# Nanobody mutations at the surface of aryl-sulfate sulfotransferase

The target was aryl-sulfate sulfotransferase from Hyphomicrobiales, possibly a single domain of it, and the binder was a nanobody.

Target sequence: MTSALKKRSAIIGGQKSSVSLEDDFWNAFVEIADARQMTLSDLLTAIDDKRRNGNLSSAVRVFVLQEVLAGRLGPKPAEPPPRRYRRVSASLDL

Starting nanobody: QVQLVETGGGLVQAGGSLRLSCAASGNISGIRGMGWFRQAPGKQRELVAAINNRGYILYADSVKGRFTISRDNTKGSVYLQMNSLKPEDTAVYYCAAGAEIEYDEYIMYWGRGTQVTVSS

Every structure described here was predicted, and every change in binding was estimated by a computational model from those predicted interfaces; nothing was measured. Residues are numbered sequentially along each chain.

## CDR2 and CDR1 against the helix end and the glycine loop

The first mutation, Tyr59 to Ser, lay at the end of CDR2 and was made in the starting design, which served as the first reference. Scoring Tyr59 to Ser suggested better binding to the target, so this mutant became the reference. Tyr59 had made only slight contact with target Asp24, whereas Ser59 hydrogen-bonded to Asp24 through its own backbone. The smaller side chain may have let the backbone come closer. Elsewhere, binder Arg54 gained packing on target Gly71, Leu58 on Leu65, and Glu100 a salt bridge with Arg72, while Tyr106 lost its packing on Arg72.

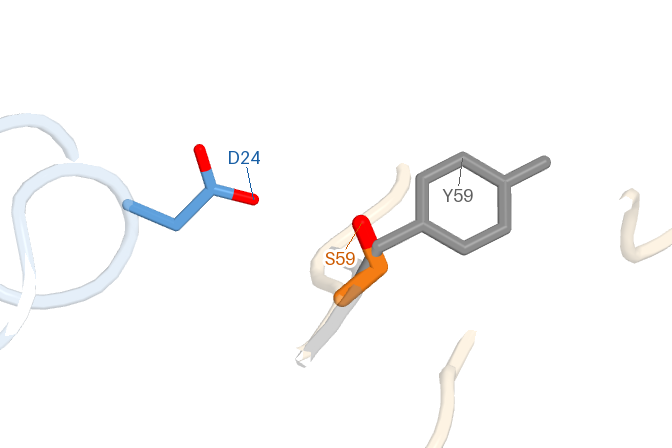
Close-up of Tyr59 to Ser with target Asp24, the old side chain in gray, the new one in orange and the target in blue. Dashes in these pictures mark polar contacts in a single prediction; the description keeps to bonds found in a majority of the models.

The next mutation, Gly35 to Glu, was in CDR1. The binder bearing Glu35 was predicted to underperform the reference, which was kept. Gly35 had touched target Leu69 only lightly, and Glu35 packed against it. Binder Tyr106 gained hydrogen bonds to the backbone of target Gln66 and to Arg72, but Phe37 lost its packing on Leu65 and Leu47 its packing on Phe25. A plausible reason is that a charged side chain suits this nonpolar patch poorly.

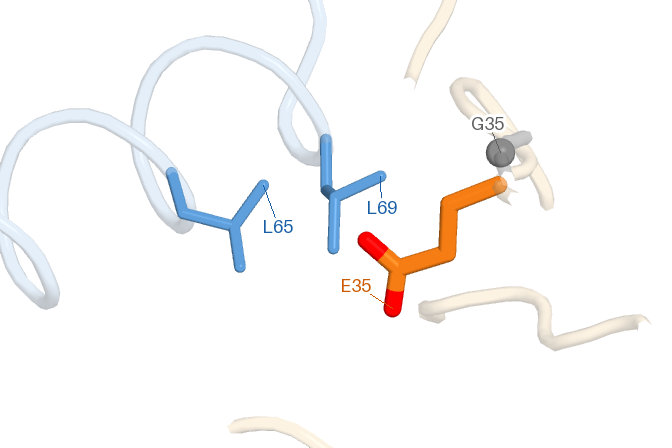
Close-up of Gly35 to Glu with target Leu65 and Leu69.

In CDR2, Asn52 was then mutated to Asp. After this mutation, the binder was predicted to bind far more loosely, and the reference stayed in place. The Asn52 side chain had hydrogen-bonded to the backbone of target Val68 and Leu73 while packing on Val68 and Gly71. With Asp52 the model gave no placement that could be trusted, so the fate of those contacts is unknown. The two side chains are nearly the same size, which points to the added negative charge as the likely problem.

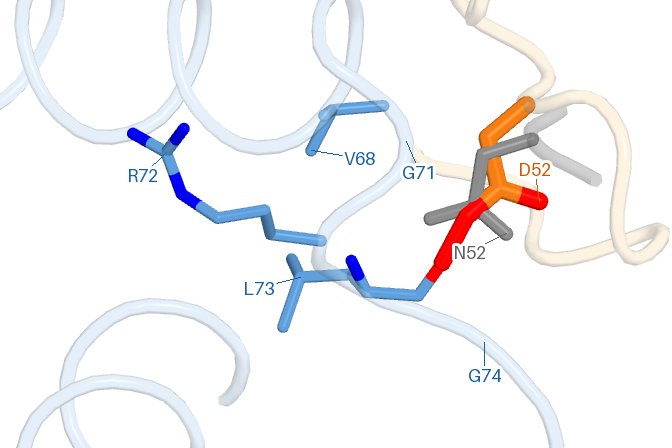
Close-up of Asn52 to Asp with target Val68, Gly71, Arg72, Leu73 and Gly74.

The following mutant carried Gly33 to Ser, in CDR1. Compared for predicted binding, the reference held a large advantage over the mutant and was retained. Gly33 had paired with target Leu69 through a hydrogen bond between the two backbones. No reliable arrangement was predicted for Ser33. Even a small side chain may have been too much where the chains met so closely.

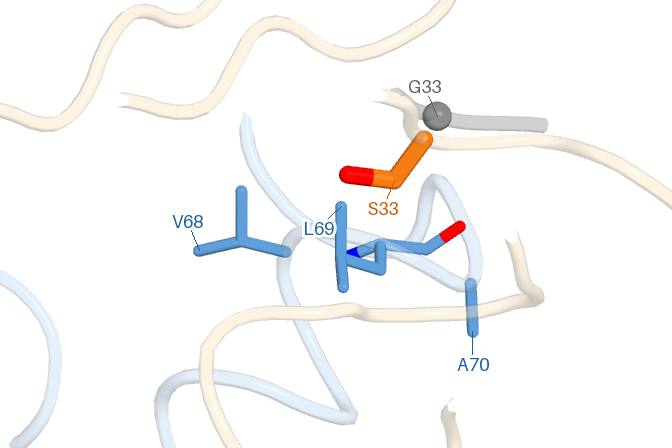
Close-up of Gly33 to Ser, laid onto the earlier design's pose, with target Val68, Leu69 and Ala70.

Tyr56, in the middle of CDR2, was next mutated to Asp. The predicted outcome was a large loss of binding to the target, and the reference did not change. Tyr56 had packed on target Ala28, Val68, Leu73 and Gly74. The predicted complex with Asp56 was too uncertain to read contact by contact. Asp is short and negatively charged, so it probably could not replace the broad surface of the Tyr ring.

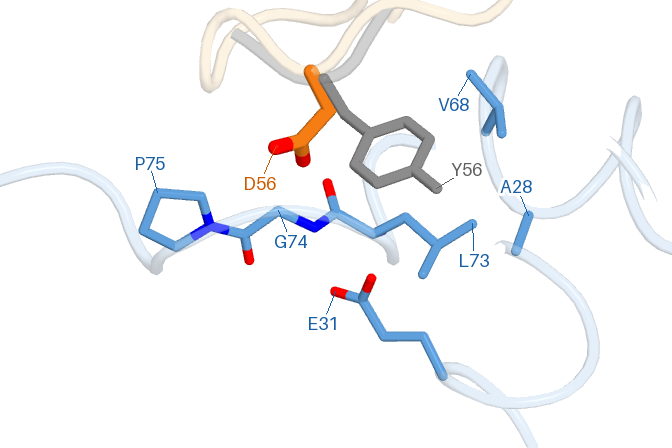
Close-up of Tyr56 to Asp, laid onto the earlier design's pose, with target Ala28, Glu31, Val68, Leu73, Gly74 and Pro75.

## CDR3 at Leu69 and CDR2 at Glu31

Gly98 to Asn was a mutation at the start of CDR3. On this prediction it would make binding stronger, and the mutant became the new reference. Gly98 had only grazed target Leu69; the Asn98 side chain packed on Leu69 and hydrogen-bonded to its backbone. Asn supplied a polar group that Gly lacks, which may account for the gain. Around it, binder Lys64 gained packing on target Asp24, and Tyr106 a hydrogen bond to the backbone of Ala70 in place of packing on Gln66. The salt bridge to Arg72 passed from binder Glu100 to Asp104, and Leu47 lost its packing on Phe25.

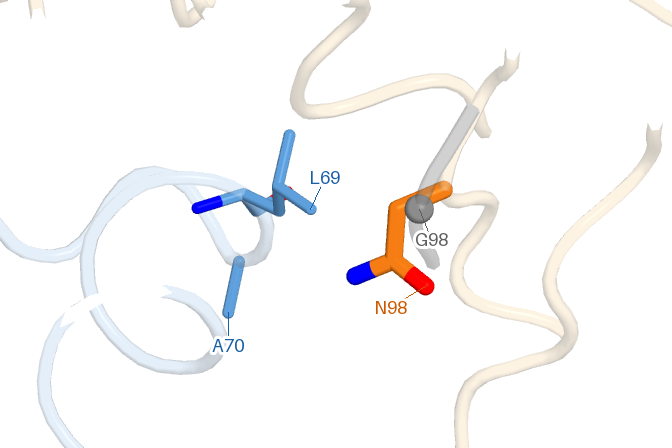
Close-up of Gly98 to Asn with target Leu69 and Ala70.

Position 56 was then revisited with Tyr56 to Arg. Scoring suggested binding about equal to that of the reference, which was kept. Arg56 held the packing of Tyr56 on target Ala28, Val68, Leu73 and Gly74 and extended it to Pro75 and Lys76. It also formed a salt bridge with Glu31 and a hydrogen bond to the backbone of Gly74. Binder Leu58 gained packing on Val68 and Asp61 on Ala4, but Arg54 lost its hydrogen bond to the backbone of Gly71. That loss may have offset part of the new attraction between opposite charges.

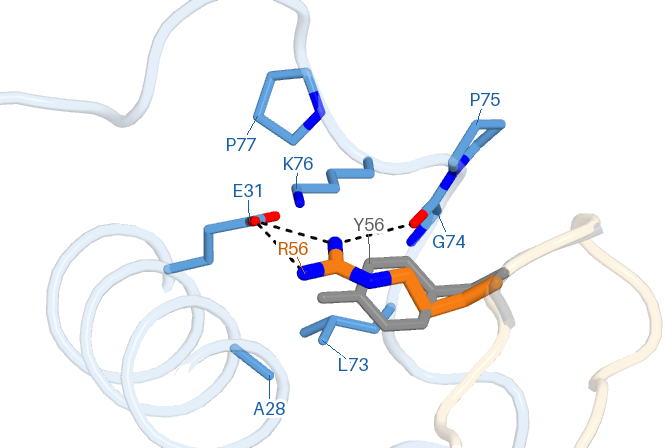
Close-up of Tyr56 to Arg with target Ala28, Glu31, Leu73, Gly74, Pro75, Lys76 and Pro77.

A combined mutant carried Tyr56 to Arg and Ser59 to Tyr in CDR2, with Glu105 to Ile and Tyr106 to Phe in CDR3. The binder bearing all four was predicted to outperform the reference, and it became the reference itself. Arg56 again bridged to target Glu31, packed on Val68, Leu73, Gly74 and Lys76, and hydrogen-bonded to the backbone of Gly74. Tyr59, restored to its original identity, lightly touched Phe25 where Ser59 had lightly touched Asp24. Position 105 had no steady target contact before or after. Phe106 kept the packing on Ala70 but lost the hydrogen bond to its backbone.

Nearby, binder Leu58 exchanged packing on Asp24 for packing on Val68, Lys64 lost its packing on Asp24, and Met108 lost its packing on Leu69. Arg56 alone had brought no clear change, and the other three mutations were not separated, so the source of the gain remained open.

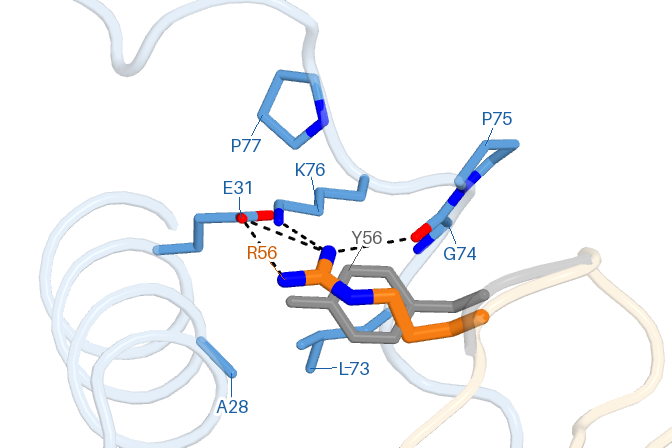
Close-up of Tyr56 to Arg in the four-mutation binder with target Ala28, Glu31, Leu73, Gly74, Pro75, Lys76 and Pro77.

## The CDR1 backbone contact and the Glu31 salt bridge

Gly33 to Asn returned to the CDR1 glycine. After this mutation, the binder was expected to bind far more loosely, and the reference was retained. The backbone pairing of Gly33 with target Leu69 was again at stake, and again the model offered no dependable pose. Asn is polar, as Ser is, but larger, and a shortage of space remained the simplest inference.

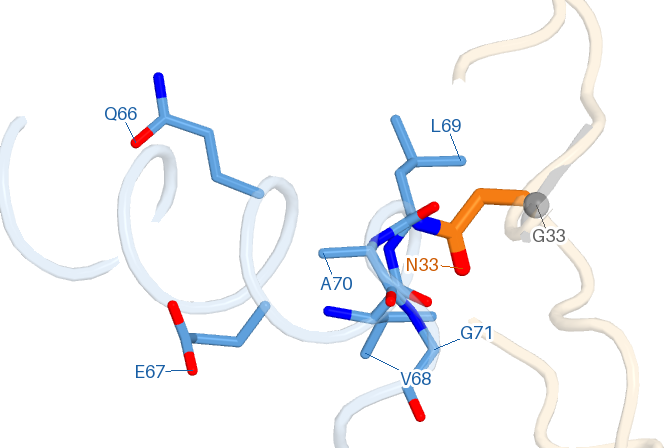
Close-up of Gly33 to Asn, laid onto the earlier design's pose, with target Gln66, Glu67, Val68, Leu69, Ala70 and Gly71.

Another combined mutant carried Arg56 to Tyr in CDR2 and Ile101 to Val, Phe106 to Tyr and Met108 to Leu in CDR3. In predicted binding, the advantage lay with the reference, which was kept. Tyr56 packed on target Ala28, Val68, Leu73 and Gly74 but gave up the salt bridge with Glu31 and the hydrogen bond to the Gly74 backbone. Tyr106 kept its packing on Ala70 and added a hydrogen bond with Arg72.

Position 101 made no steady target contact with either residue, and Leu108 lost the light touch of Met108 on Leu69. Binder Arg54 gained packing on Gly71 and Arg72 and a hydrogen bond to the Gly74 backbone. Losing the charge pair may have mattered, but four simultaneous mutations cannot assign the blame.

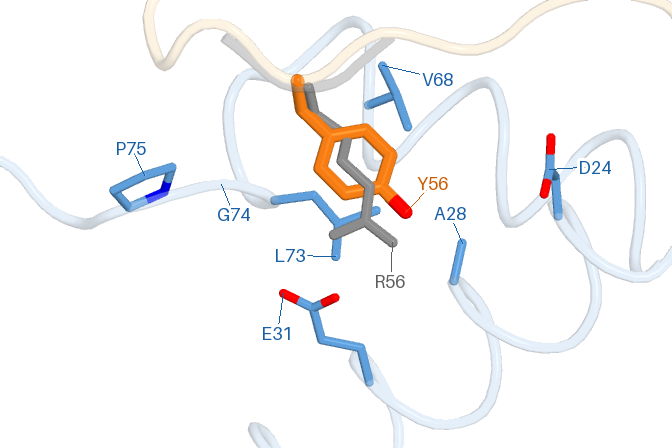
Close-up of Arg56 to Tyr in this four-mutation binder with target Asp24, Ala28, Glu31, Val68, Leu73, Gly74 and Pro75.

Arg56 to Gln then tested position 56 by itself. The predicted outcome was a large loss of binding to the target, and the reference stood. Gln56 kept a hydrogen bond with target Glu31, but the salt bridge, the packing and the bond to the Gly74 backbone were gone. The whole binder also shifted: Phe37 came to pack on Leu94, Leu58 on Asp24 and Met108 on Leu92, while Asn52 lost its hydrogen bond to the Leu73 backbone. Gln is shorter than Arg and uncharged, so it probably anchored this edge less firmly.

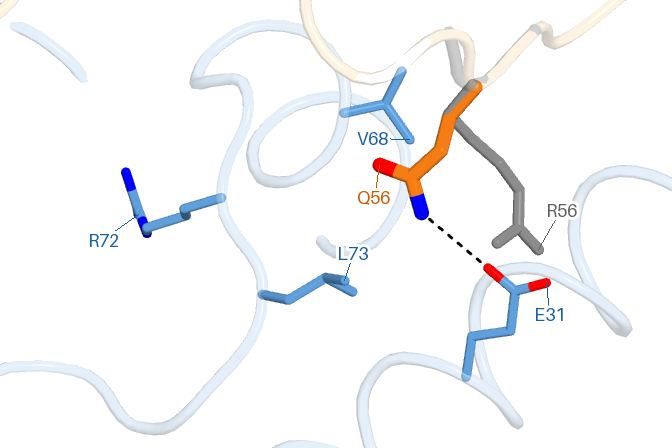
Close-up of Arg56 to Gln, the old binder laid onto the new pose, with target Glu31, Val68, Arg72 and Leu73.

Gly33 to Phe placed a large aromatic side chain in CDR1. On this prediction, it would make binding much weaker, and the reference was unchanged. The model could not settle on a pose for Phe33, so the contact between the Gly33 backbone and target Leu69 could not be followed. The nonpolar surroundings did not rescue the mutant, which is consistent with bulk being the difficulty.

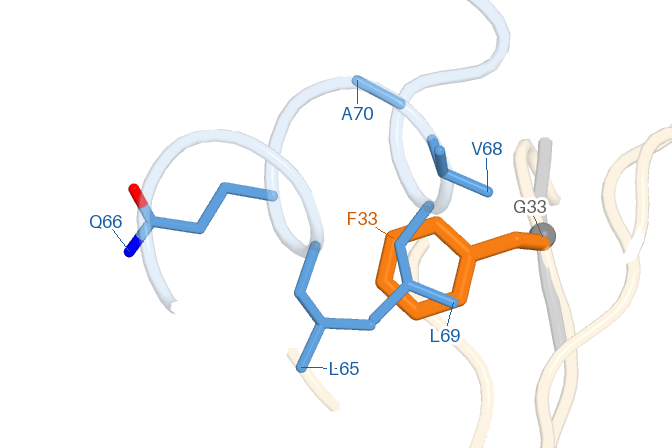
Close-up of Gly33 to Phe, laid onto the earlier design's pose, with target Leu65, Gln66, Val68, Leu69 and Ala70.

The neighboring CDR1 residue was altered by Arg32 to Asn. Scoring suggested poorer binding to the target, and the reference was kept. Arg32 had packed on target Ala70. Asn32 still packed there, and its side chain added a hydrogen bond to the Ala70 backbone. The listed contacts therefore do not explain the predicted loss.

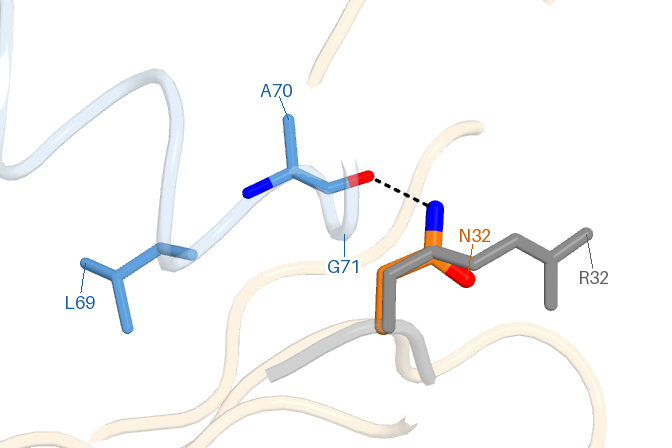
Close-up of Arg32 to Asn with target Leu69, Ala70 and Gly71.

Gly33 to Tyr combined an aromatic ring with a polar hydroxyl. The binder bearing it was predicted to fall far short of the reference, which remained in place. Once more, the predicted complex was too uncertain to show what became of the backbone bond to target Leu69. A hydroxyl on the ring apparently did nothing to offset its size.

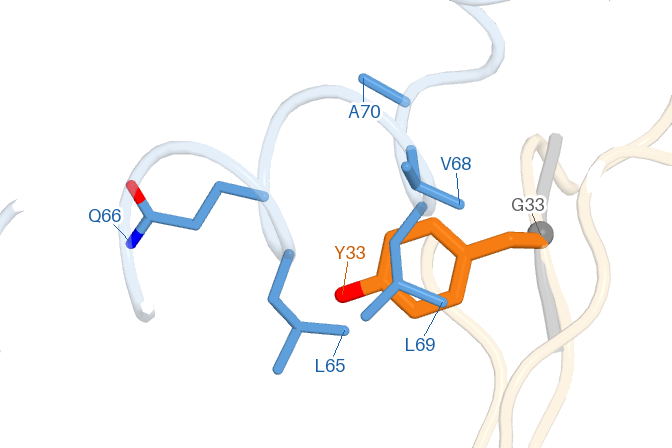
Close-up of Gly33 to Tyr, laid onto the earlier design's pose, with target Leu65, Gln66, Val68, Leu69 and Ala70.

## CDR2 over the loop and CDR3 at Leu69

Asn53 to Thr changed a CDR2 residue near the target's glycine loop. After this mutation, the binder was predicted to bind about as before, and the reference was not replaced. Asn53 had only brushed target Gly71, and Thr53 made no steady contact. With so little at stake, a neutral result was unsurprising.

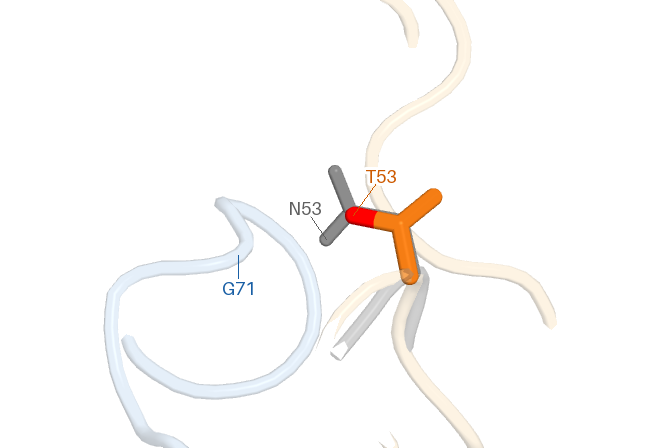
Close-up of Asn53 to Thr with target Gly71.

Arg56 to His kept a nitrogen-bearing side chain at position 56. The comparison of predicted binding favored the reference, which was retained. His56 packed on target Val68 and Leu73 but lost the salt bridge with Glu31, the packing on Gly74 and Lys76, and the hydrogen bond to the Gly74 backbone. Binder Arg54 gained packing on Gly71. His is shorter than Arg and often uncharged, which may explain the weaker hold.

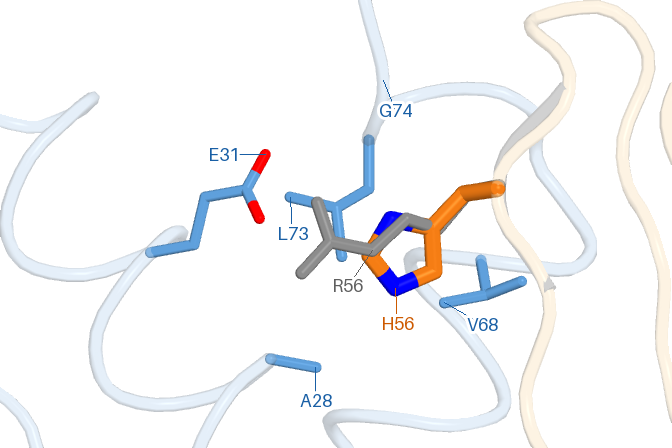
Close-up of Arg56 to His, the old binder laid onto the new pose, with target Ala28, Glu31, Val68, Leu73 and Gly74.

Asn98 to Gly reversed the earlier CDR3 mutation in the newer background. The predicted outcome was a large loss of binding to the target, so the reference was kept. Asn98 had packed on target Leu69 and hydrogen-bonded to its backbone, and Gly has no side chain to do either. No trustworthy pose was obtained for Gly98, so effects elsewhere could not be traced.

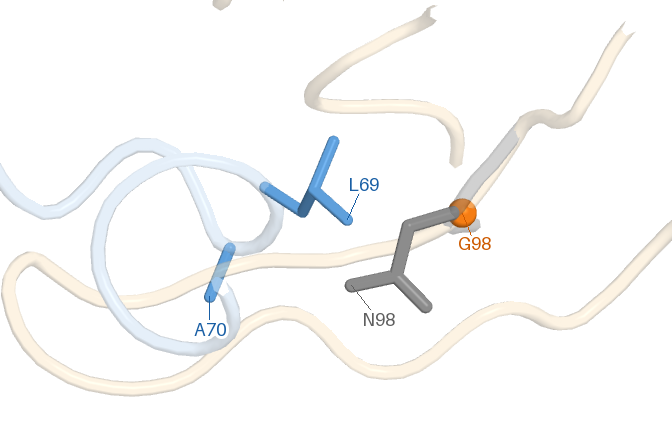
Close-up of Asn98 to Gly, laid onto the earlier design's pose, with target Leu69 and Ala70.

## The final complex

The best design overall was the mutant that had combined Arg56, Tyr59, Ile105 and Phe106 on top of Asn98. It differed from the starting nanobody at positions 56, 98, 105 and 106, and its predicted binding was far better. Confidence in its predicted interface was moderate.

Final nanobody: QVQLVETGGGLVQAGGSLRLSCAASGNISGIRGMGWFRQAPGKQRELVAAINNRGRILYADSVKGRFTISRDNTKGSVYLQMNSLKPEDTAVYYCAANAEIEYDIFIMYWGRGTQVTVSS

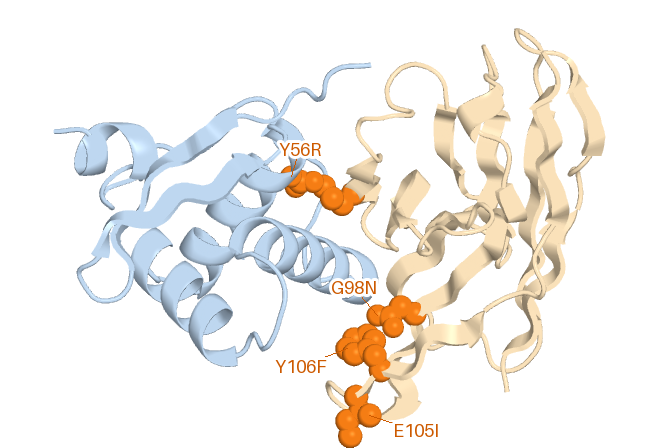
The whole final complex, target in pale blue and binder in pale orange, with the side chains that differ from the starting design as orange spheres.

## What this target wants from a binder

The predictions favored a binder that met the exposed backbone from Val68 to Gly74 closely and placed positive charge near the acidic residues beside it. Position 33 carried the strictest demand: Gly was favored, and Ser, Asn, Phe and Tyr were all predicted to be far worse. At position 98, Asn was favored over Gly in both backgrounds tested, consistent with its bonding to Leu69. Asn52 reached the backbone of Val68 and Leu73, and Asp was a poor substitute.

Position 56 called for a long or broad side chain. Tyr and Arg scored about equally when exchanged alone, but once Arg was part of the reference, Gln and His were both predicted to be worse. Asp was strongly disfavored there. Arg56 faced Glu31, and Lys64 similarly bridged to Asp24 in the final design, although Lys64 was never mutated.

Phe37, Leu47 and Leu58 supplied nonpolar contact around Leu65, and the result for Glu35 advised against adding negative charge nearby. Arg was preferred to Asn at position 32, for reasons the contacts left unclear, while position 53 tolerated Thr. Preferences at 59, 105 and 106 remained unsettled: Ser59 helped when introduced alone, yet Tyr59 returned within the best combination, and the changes at 105 and 106 were only ever tested alongside others.